Mutations in an antibody Fv directed at an archaeal cupredoxin-like protein

The target was an EfeO-type cupredoxin-like domain-containing protein from Candidatus Bathyarchaeota archaeon.

Target sequence: MRPVGVGNTAVFTVVMADEGANVGFNGSKFQPPPWPVMNVTLGQNVIIHVINNDSVEAHGFQIATYFSQGLGQAGLAPGKCFDVRFTATIAGSFMVTCDIFCVIHQFMLDGVLNVSP

Starting Fv, numbered sequentially along each chain: VH: EVQLQESGPSLVKPSQTLSLTCSVTGDSRTNNFWSWIRKFPGNKLEYMGYIANNGGTLYHPSLKSRISITRDTSKNQHYLQLSSVTTEDTATYYCANLLMEYWGEGTLVTVSA VL: DIVLTQSPATLSVTPGDSVSLSCRASQSIYFLLHWYQQKSHESPRLLIKYATQSASGIPSRFSGSGSGTDFTLSINSVETEDFGMYFCQQIDDFPYTFGGGTKLEIK

Here is the predicted structure of the unmutated complex.
């Protein structure tokens, strides 16, 4: 896993879980929306380490504009990881959501990526 | 604006299958999950279940043996089927997105001999 | 299933009054509660999400408070258009159950 902020790169970790402190995205069950909040500046390279820490269920991950295709209909399988990479070329606020069926889906609708000028 | 509209028969006989269609129009690309809710006489609301755009479903346990929610993404439609209905299934049926920000107009379905 | 108990069942008020509607959960649901308004012959309308956050386009006279098991919808200076049914709903655990409703009616 790369260090956060090395050069012009922002690095985040998003844990998807059905149990424990991280239920939802980084514990979004226990944090009022929006959660998680990922803040970057225009022009930064972004790496998001997405970790499915659920032993049973697959989960989705999607970012409006920057990763709108998501991980596909199967999502990220239990125990697997995936790195989402892009350059933040458009300023604004972008929803971060799970885009497939899961039993905790109600907690995975209100993440945000903010790209400030 | 997202708009939802229910359609289907308003009268169903006991033991038959209740079948409804929800048609979605407008900009709904961030709403990938669709649900059915019903309101019984006496203002009792019940969240029946939902379907994701990838076809996964979650159903109320009391309905699990009788309910089917399906979809046709090319038509922007999703469907409710409830089999073996009784008079206790008489209700106004609504479609909505997963967290009920957008609701259809509702359709009254009466189950009567 | 998580049971939501709303009180009072009926609340009779004069326009201009300020009122509070109660929703009580059978177990902690943290902040995972929504409030809806339903007027006669209309579909439900989301008012408050996540206990305290106003839904889009909702007048500021509507506010929500509470967490855990006890939640309140407040209407500051009731207007004639506010009369109707009010429902709470939890989204902590499926099935996403509703309260029995409070009818707000003109005195």
């Amino acid at each position: 896993m790369r260090p956060v902020g090395v050069g012009n790169t922002a690095v985040f970790t998003v844990v998807m879980a059905d149990e424990g402190a991280n239920v939802g995205f980084n514990g979004s069950k226990f944090q009022p929306p929006p959660w998680p909040v990922m803040n970057v500046t225009l022009g930064q390279n972004v790496i998001i380490h997405v970790i499915n820490n659920d032993s049973v269920e697959a989960h989705g991950f999607q970012i409006a504009t920057y990763f709108s295709q998501g991980l596909g209909q199967a999502g990220l399988a239990p125990g697997k990881c995936f790195d989402v990479r892009f350059t933040a070329t458009i300023a604004g606020s972008f929803m971060v959501t799970c885009d497939i069926f899961c039993v905790i889906h109600q907690f995975m609708l209100d993440g945000v990526l903010n790209v400030s000028p | 604006e997202v708009q939802l509209q229910e359609s289907g028969p308003s009268l169903v006989k006991p033991s038959q299958t209740l079948s409804l269609t929800c048609s979605v129009t407008g900009d709904s690309r961030t709403n990938n999950f669709w649900s059915w809710i019903r309101k019984f006489p006496g203002n009792k609301l019940e969240y029946m279940g939902y379907i994701a755009n990838n076809g996964g479903t979650l159903y109320h346990p009391s309905l699990k043996s009788r309910i089917s929610i399906t979809r046709d993404t090319s038509k922007n439609q999703h469907y409710l089927q409830l089999s073996s209905v009784t008079t206790e299934d008489t209700a106004t049926y609504y479609c909505a997105n997963l967290l009920m920000e957008y609701w259809g107009e509702g359709t009254l379905v009466t189950v009567s001999a | 299933d998580i049971v939501l108990t709303q009180s009072p069942a009926t609340l009779s008020v004069t326009p201009g009054d300020s009122v509070s509607l109660s929703c009580r959960a059978s177990q902690s649901i943290y902040f995972l509660l929504h409030w809806y308004q339903q007027k006669s012959h209309e579909s439900p309308r989301l008012l408050i999400k996540y206990a305290t956050q106003s839904a889009s386009g909702i007048p500021s006279r509507f506010s929500g408070s509470g967490s855990g098991t006890d939640f309140t919808l407040s209407i500051n200076s009731v207007e004639t258009e506010d009369f109707g049914m009010y429902f709470c709903q939890q989204i902590d655990d499926f099935p996403y159950t509703f309260g029995g409703g409070t009818k707000l009616e003109i005195k």

All structures and outcomes below were computed predictions, and none was tested experimentally.

Mutation of VH phenylalanine 33 to tryptophan reduced predicted binding. In CDR-H1, VH Phe33 had packed against target Asp99, Ile100, Phe101 and His105. The mutant could not be placed reliably on the target, so any poor fit of the larger ring remained conjecture.

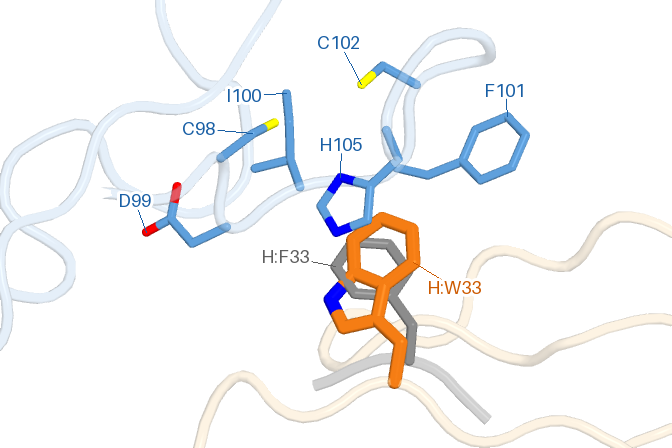
VH phenylalanine 33 (gray) to tryptophan (orange), with target Asp99, Ile100, Phe101 and His105 (blue). In every panel, a dashed line is a polar contact in that particular model; a bond that most other predictions lack is treated as absent in the text.

Changing VH leucine 99 to arginine, in CDR-H3, improved predicted binding. Leucine had only packed against target Leu109, whereas arginine also hydrogen-bonded to its backbone, although VH Phe33 lost contact with target Phe101. A long side chain with a polar tip probably suited a site offering both nonpolar surface and an available backbone acceptor. This mutant became the working design.

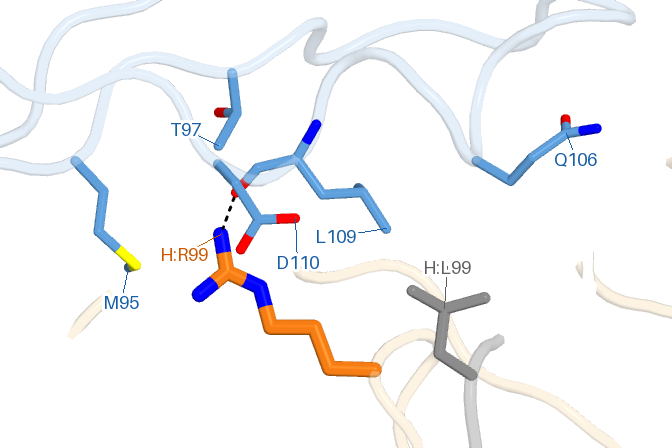
VH leucine 99 to arginine, with target Leu109 and Asp110.

On this new background, VH phenylalanine 33 to tryptophan again underperformed in silico. Phenylalanine had contacted target Asp99, Ile100 and His105; tryptophan reached Phe101 but gave up Asp99. The extra bulk seemed to shift the packing without benefit.

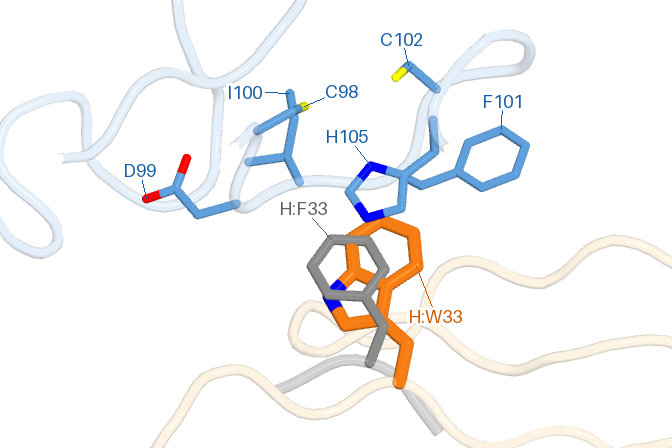
VH phenylalanine 33 to tryptophan, with target Asp99, Ile100, Phe101 and His105.

Predicted affinity was lower with VL leucine 32 to tyrosine, in CDR-L1. Tyrosine retained the packing on target Lys29 and Phe107 and added a hydrogen bond to the Lys29 backbone, while VH Asn32 gained contact with target Asp99. However, VL Tyr30 and VL Phe31 lost contact with Lys29, and the backbone of VL Ile91 lost its hydrogen bond to target Gln106. The ring may have disturbed its neighbours more than its new bond could repay.

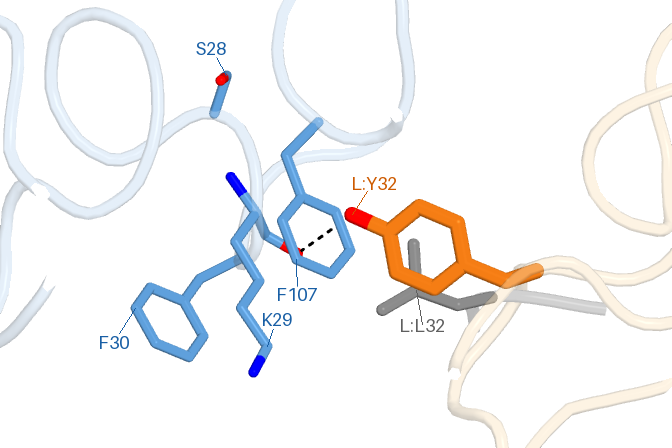
VL leucine 32 to tyrosine, with target Lys29 and Phe107.

VH glycine 56 to tyrosine sharply reduced predicted binding. This CDR-H2 glycine had only grazed target Phe101, and the mutant yielded no dependable model of the complex. Crowding or the loss of a backbone conformation accessible to glycine were possible but unconfirmed causes.

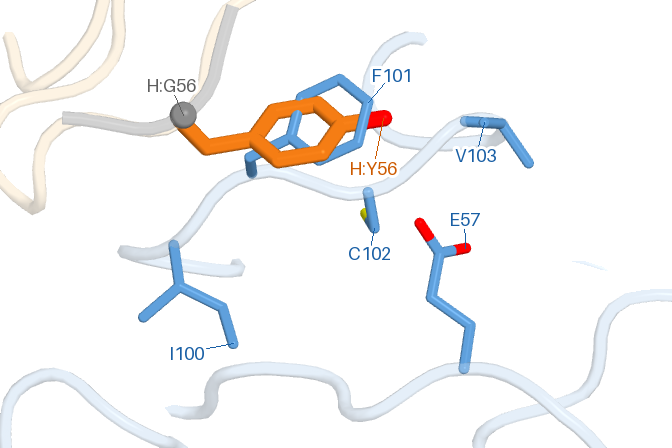
VH glycine 56 to tyrosine, overlaid on the earlier design's pose, with target Ile100, Phe101 and Val103.

The VL tyrosine 30 to histidine mutant also underperformed by a wide margin in silico. The CDR-L1 tyrosine had rested against target Lys29 and Phe30. A smaller, more polar ring might cover these residues less well, but the mutant's placement was too uncertain to show this.

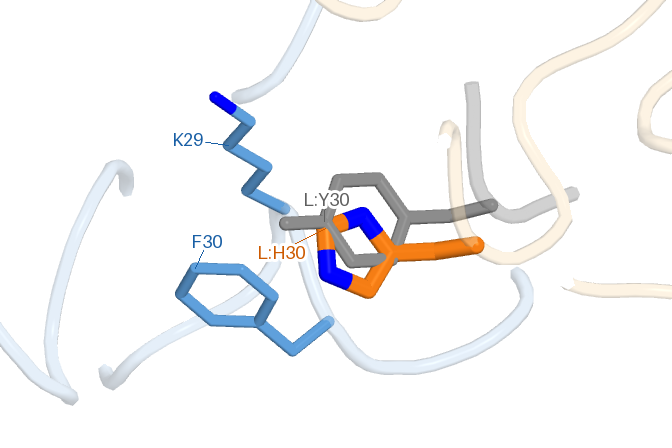
VL tyrosine 30 to histidine, with target Lys29 and Phe30.

Replacing VH arginine 99 with histidine lowered predicted affinity. Histidine still packed on target Leu109 but exchanged the hydrogen bond to its backbone for one to target Asp110, and VH Thr30 gained contact with target Met95. As neither leucine nor histidine bonded to the Leu109 backbone, the reach of arginine was a plausible source of its advantage over both.

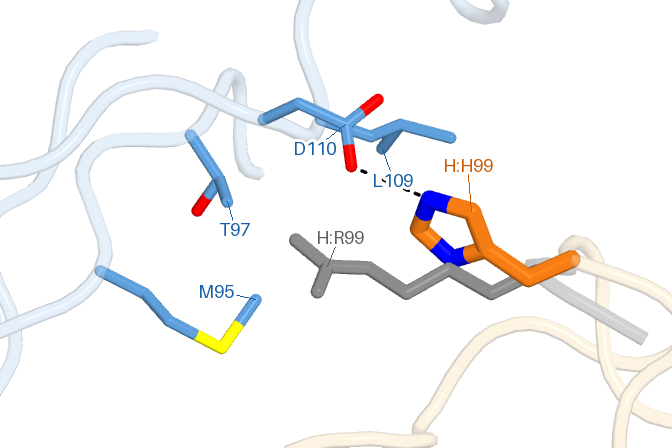
VH arginine 99 to histidine, with target Met95, Leu109 and Asp110.

With VH leucine 98 to phenylalanine, predicted affinity was much higher. This CDR-H3 leucine had packed on target His105 and Leu109. Phenylalanine kept both and extended to target Gln106, and VH Phe33 recovered its contact with target Phe101. The broad ring probably filled the space beside this short target helix more completely. The mutation joined VH Arg99 in the working design.

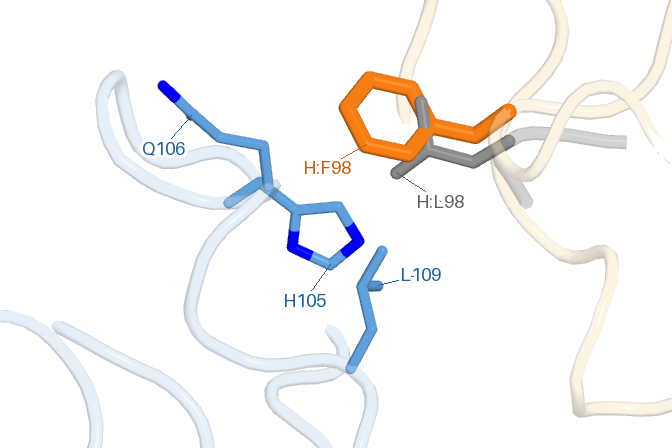
VH leucine 98 to phenylalanine, with target His105, Gln106 and Leu109.

Predicted binding was reduced by VL tyrosine 96 to asparagine, in CDR-L3. Tyrosine had both packed against and hydrogen-bonded to target Gln106. Asparagine made only marginal contact, and the backbone of VL Asp92 also lost its bond to Gln106. Although capable of hydrogen bonding, asparagine was probably too short.

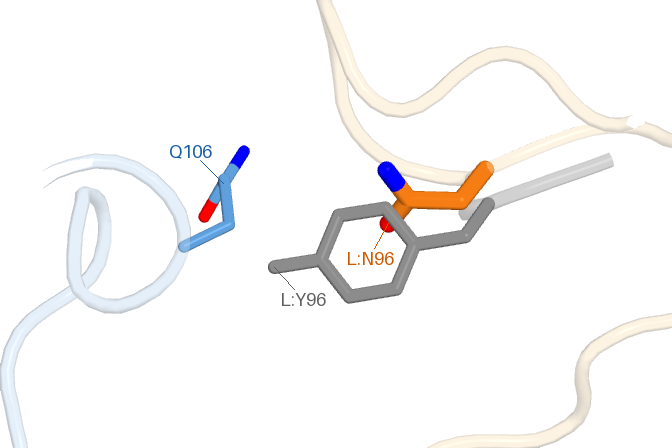
VL tyrosine 96 to asparagine, with target Gln106.

VH leucine 58 to valine underperformed the working design in silico. Both side chains packed on target Phe101 from CDR-H2, so the contacts did not explain the difference. The shorter valine may have covered the ring less closely.

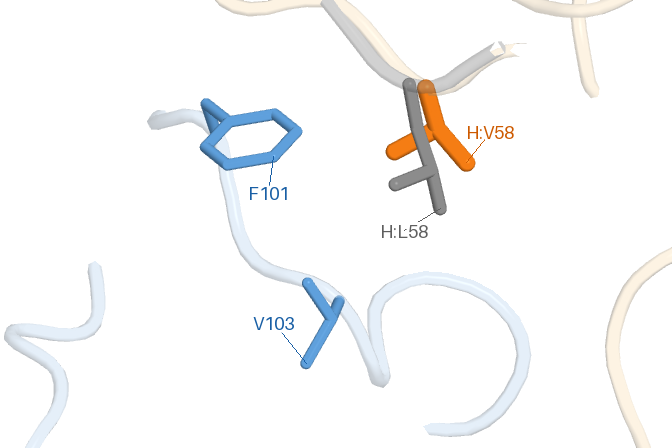
VH leucine 58 to valine, with target Phe101 and Val103.

Mutating VH phenylalanine 33 to valine gave much lower predicted affinity. Valine kept the contact with target His105 but no longer reached Asp99, Ile100 or Phe101, and VH Asn54 lost a hydrogen bond to the backbone of target Gln73. Together with the tryptophan mutants, this suggested that a ring of phenylalanine's size best matched this target loop.

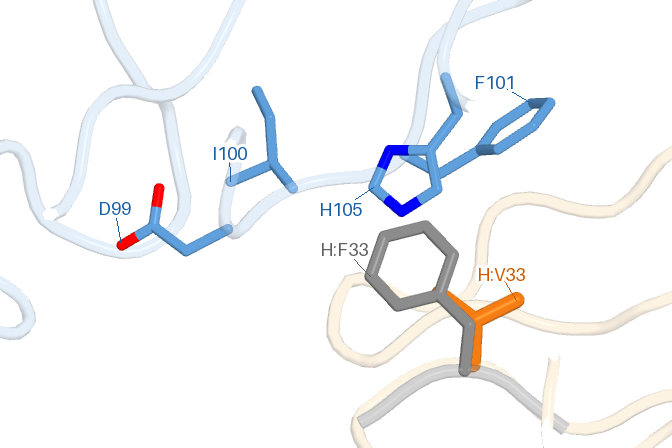
VH phenylalanine 33 to valine, with target Asp99, Ile100, Phe101 and His105.

A large reduction in predicted binding followed VH tyrosine 50 to arginine, in CDR-H2. Arginine preserved the hydrogen bond to the backbone of target Cys102 but not the packing on Phe101. VH Phe33 also lost contact with target Asp99, and VH Asn54 lost its bonds to the backbones of target Gln73 and Phe101. The hydrogen bond alone appeared insufficient without the aromatic ring.

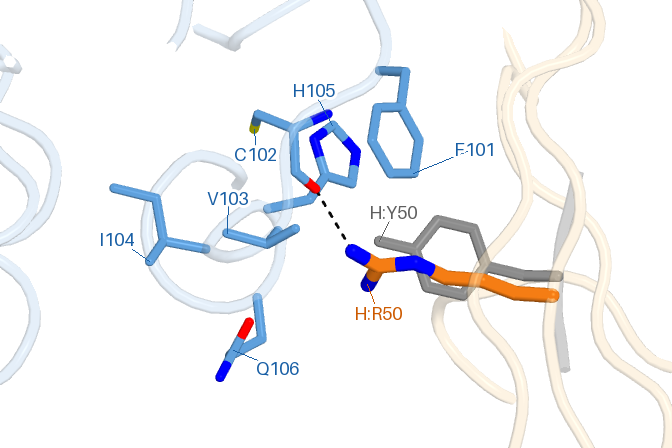
VH tyrosine 50 to arginine, with target Phe101, Cys102 and His105.

VL aspartate 92 to leucine, in CDR-L3, left predicted binding essentially unchanged. The salt bridge to target Lys29 disappeared, as did packing on that lysine by VL Tyr30 and VL Leu32, but the binder's backbone hydrogen bond to target Gln106 persisted. The salt bridge may have contributed little, as is common for charge pairs exposed to water. The working design kept aspartate.

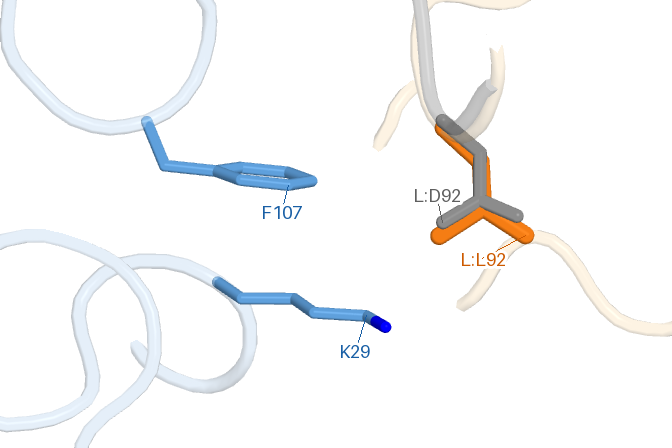
VL aspartate 92 to leucine, with target Lys29 and Phe107.

For VL tyrosine 96 to arginine, predicted affinity was lower. The packing and hydrogen bond with target Gln106 were lost, and arginine found no consistent partner. VH Asn54 also lost its contacts with target Gln73, Ile100 and Phe101. Since both a short and a long polar replacement fared worse, the rigid tyrosine ring probably mattered for packing and for positioning the hydroxyl.

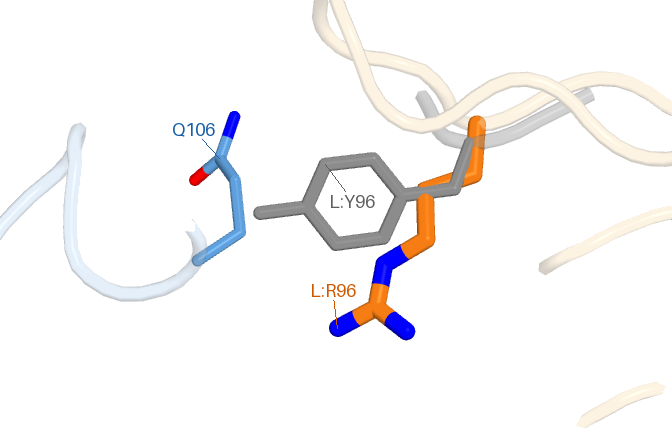
VL tyrosine 96 to arginine, with target Gln106.

The VH phenylalanine 98 to proline mutant greatly underperformed in silico. Proline contacted target Leu109 but not His105 or Gln106, and neighbouring VH Arg99 stopped packing on Leu109. The loss of side-chain surface was consistent with the preference for phenylalanine over leucine, and proline may also have distorted CDR-H3.

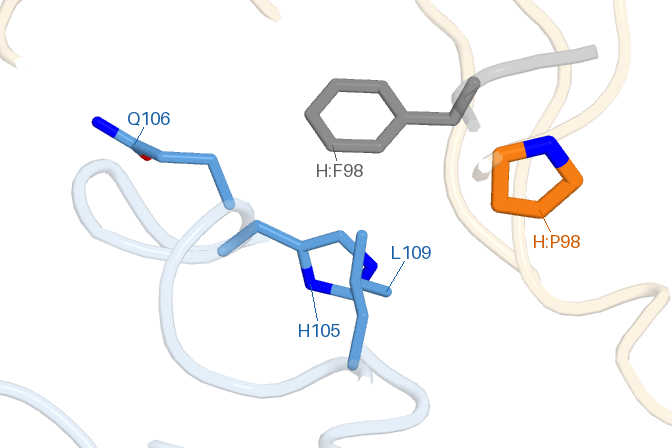
VH phenylalanine 98 to proline, with target His105, Gln106 and Leu109.

The best design combined VH leucine 99 to arginine with VH leucine 98 to phenylalanine and far outperformed the starting Fv in silico. In its confidently modelled interface, VH Arg99 also formed a salt bridge with target Asp110.

Final sequence: VH: EVQLQESGPSLVKPSQTLSLTCSVTGDSRTNNFWSWIRKFPGNKLEYMGYIANNGGTLYHPSLKSRISITRDTSKNQHYLQLSSVTTEDTATYYCANFRMEYWGEGTLVTVSA VL: DIVLTQSPATLSVTPGDSVSLSCRASQSIYFLLHWYQQKSHESPRLLIKYATQSASGIPSRFSGSGSGTDFTLSINSVETEDFGMYFCQQIDDFPYTFGGGTKLEIK

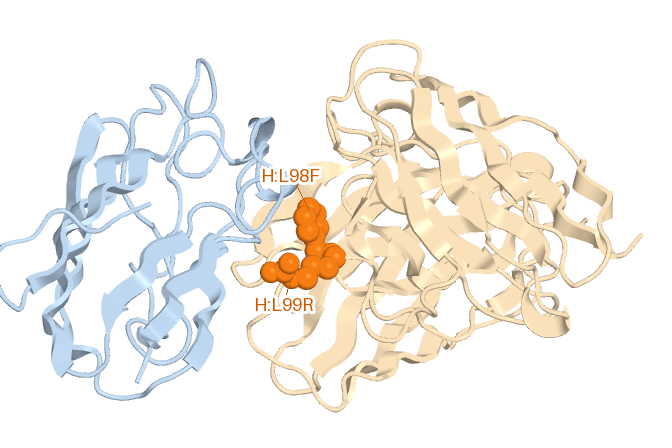
The final complex, with the target in pale blue, the binder in pale orange and the side chains differing from the start as orange spheres.

Overall, the predictions favored close, largely aromatic packing on the target segment from Asp99 to Asp110. The loop around target Phe101 was best served by phenylalanine at VH 33, tyrosine at VH 50 and leucine at VH 58. Target His105, Gln106 and Leu109 favored phenylalanine at VH 98, beside an arginine at VH 99 able to reach the Leu109 backbone and Asp110. Target Gln106 also favored tyrosine at VL 96, while the patch of target Lys29, Phe30 and Phe107 favored tyrosine at VL 30 and leucine at VL 32. The charge at VL 92 appeared dispensable. VL Phe31, VL Tyr50 and VH Asn54 also contacted the target but were not varied.

The predictions argued against extra bulk at VH 33, VH 56 and VL 32, smaller side chains at VH 33, VH 58 and VH 98, and replacing the tested interface tyrosines with more polar residues. A new hydrogen bond was favored where it added to existing contacts, but not where neighbouring packing or another bond was given up for it.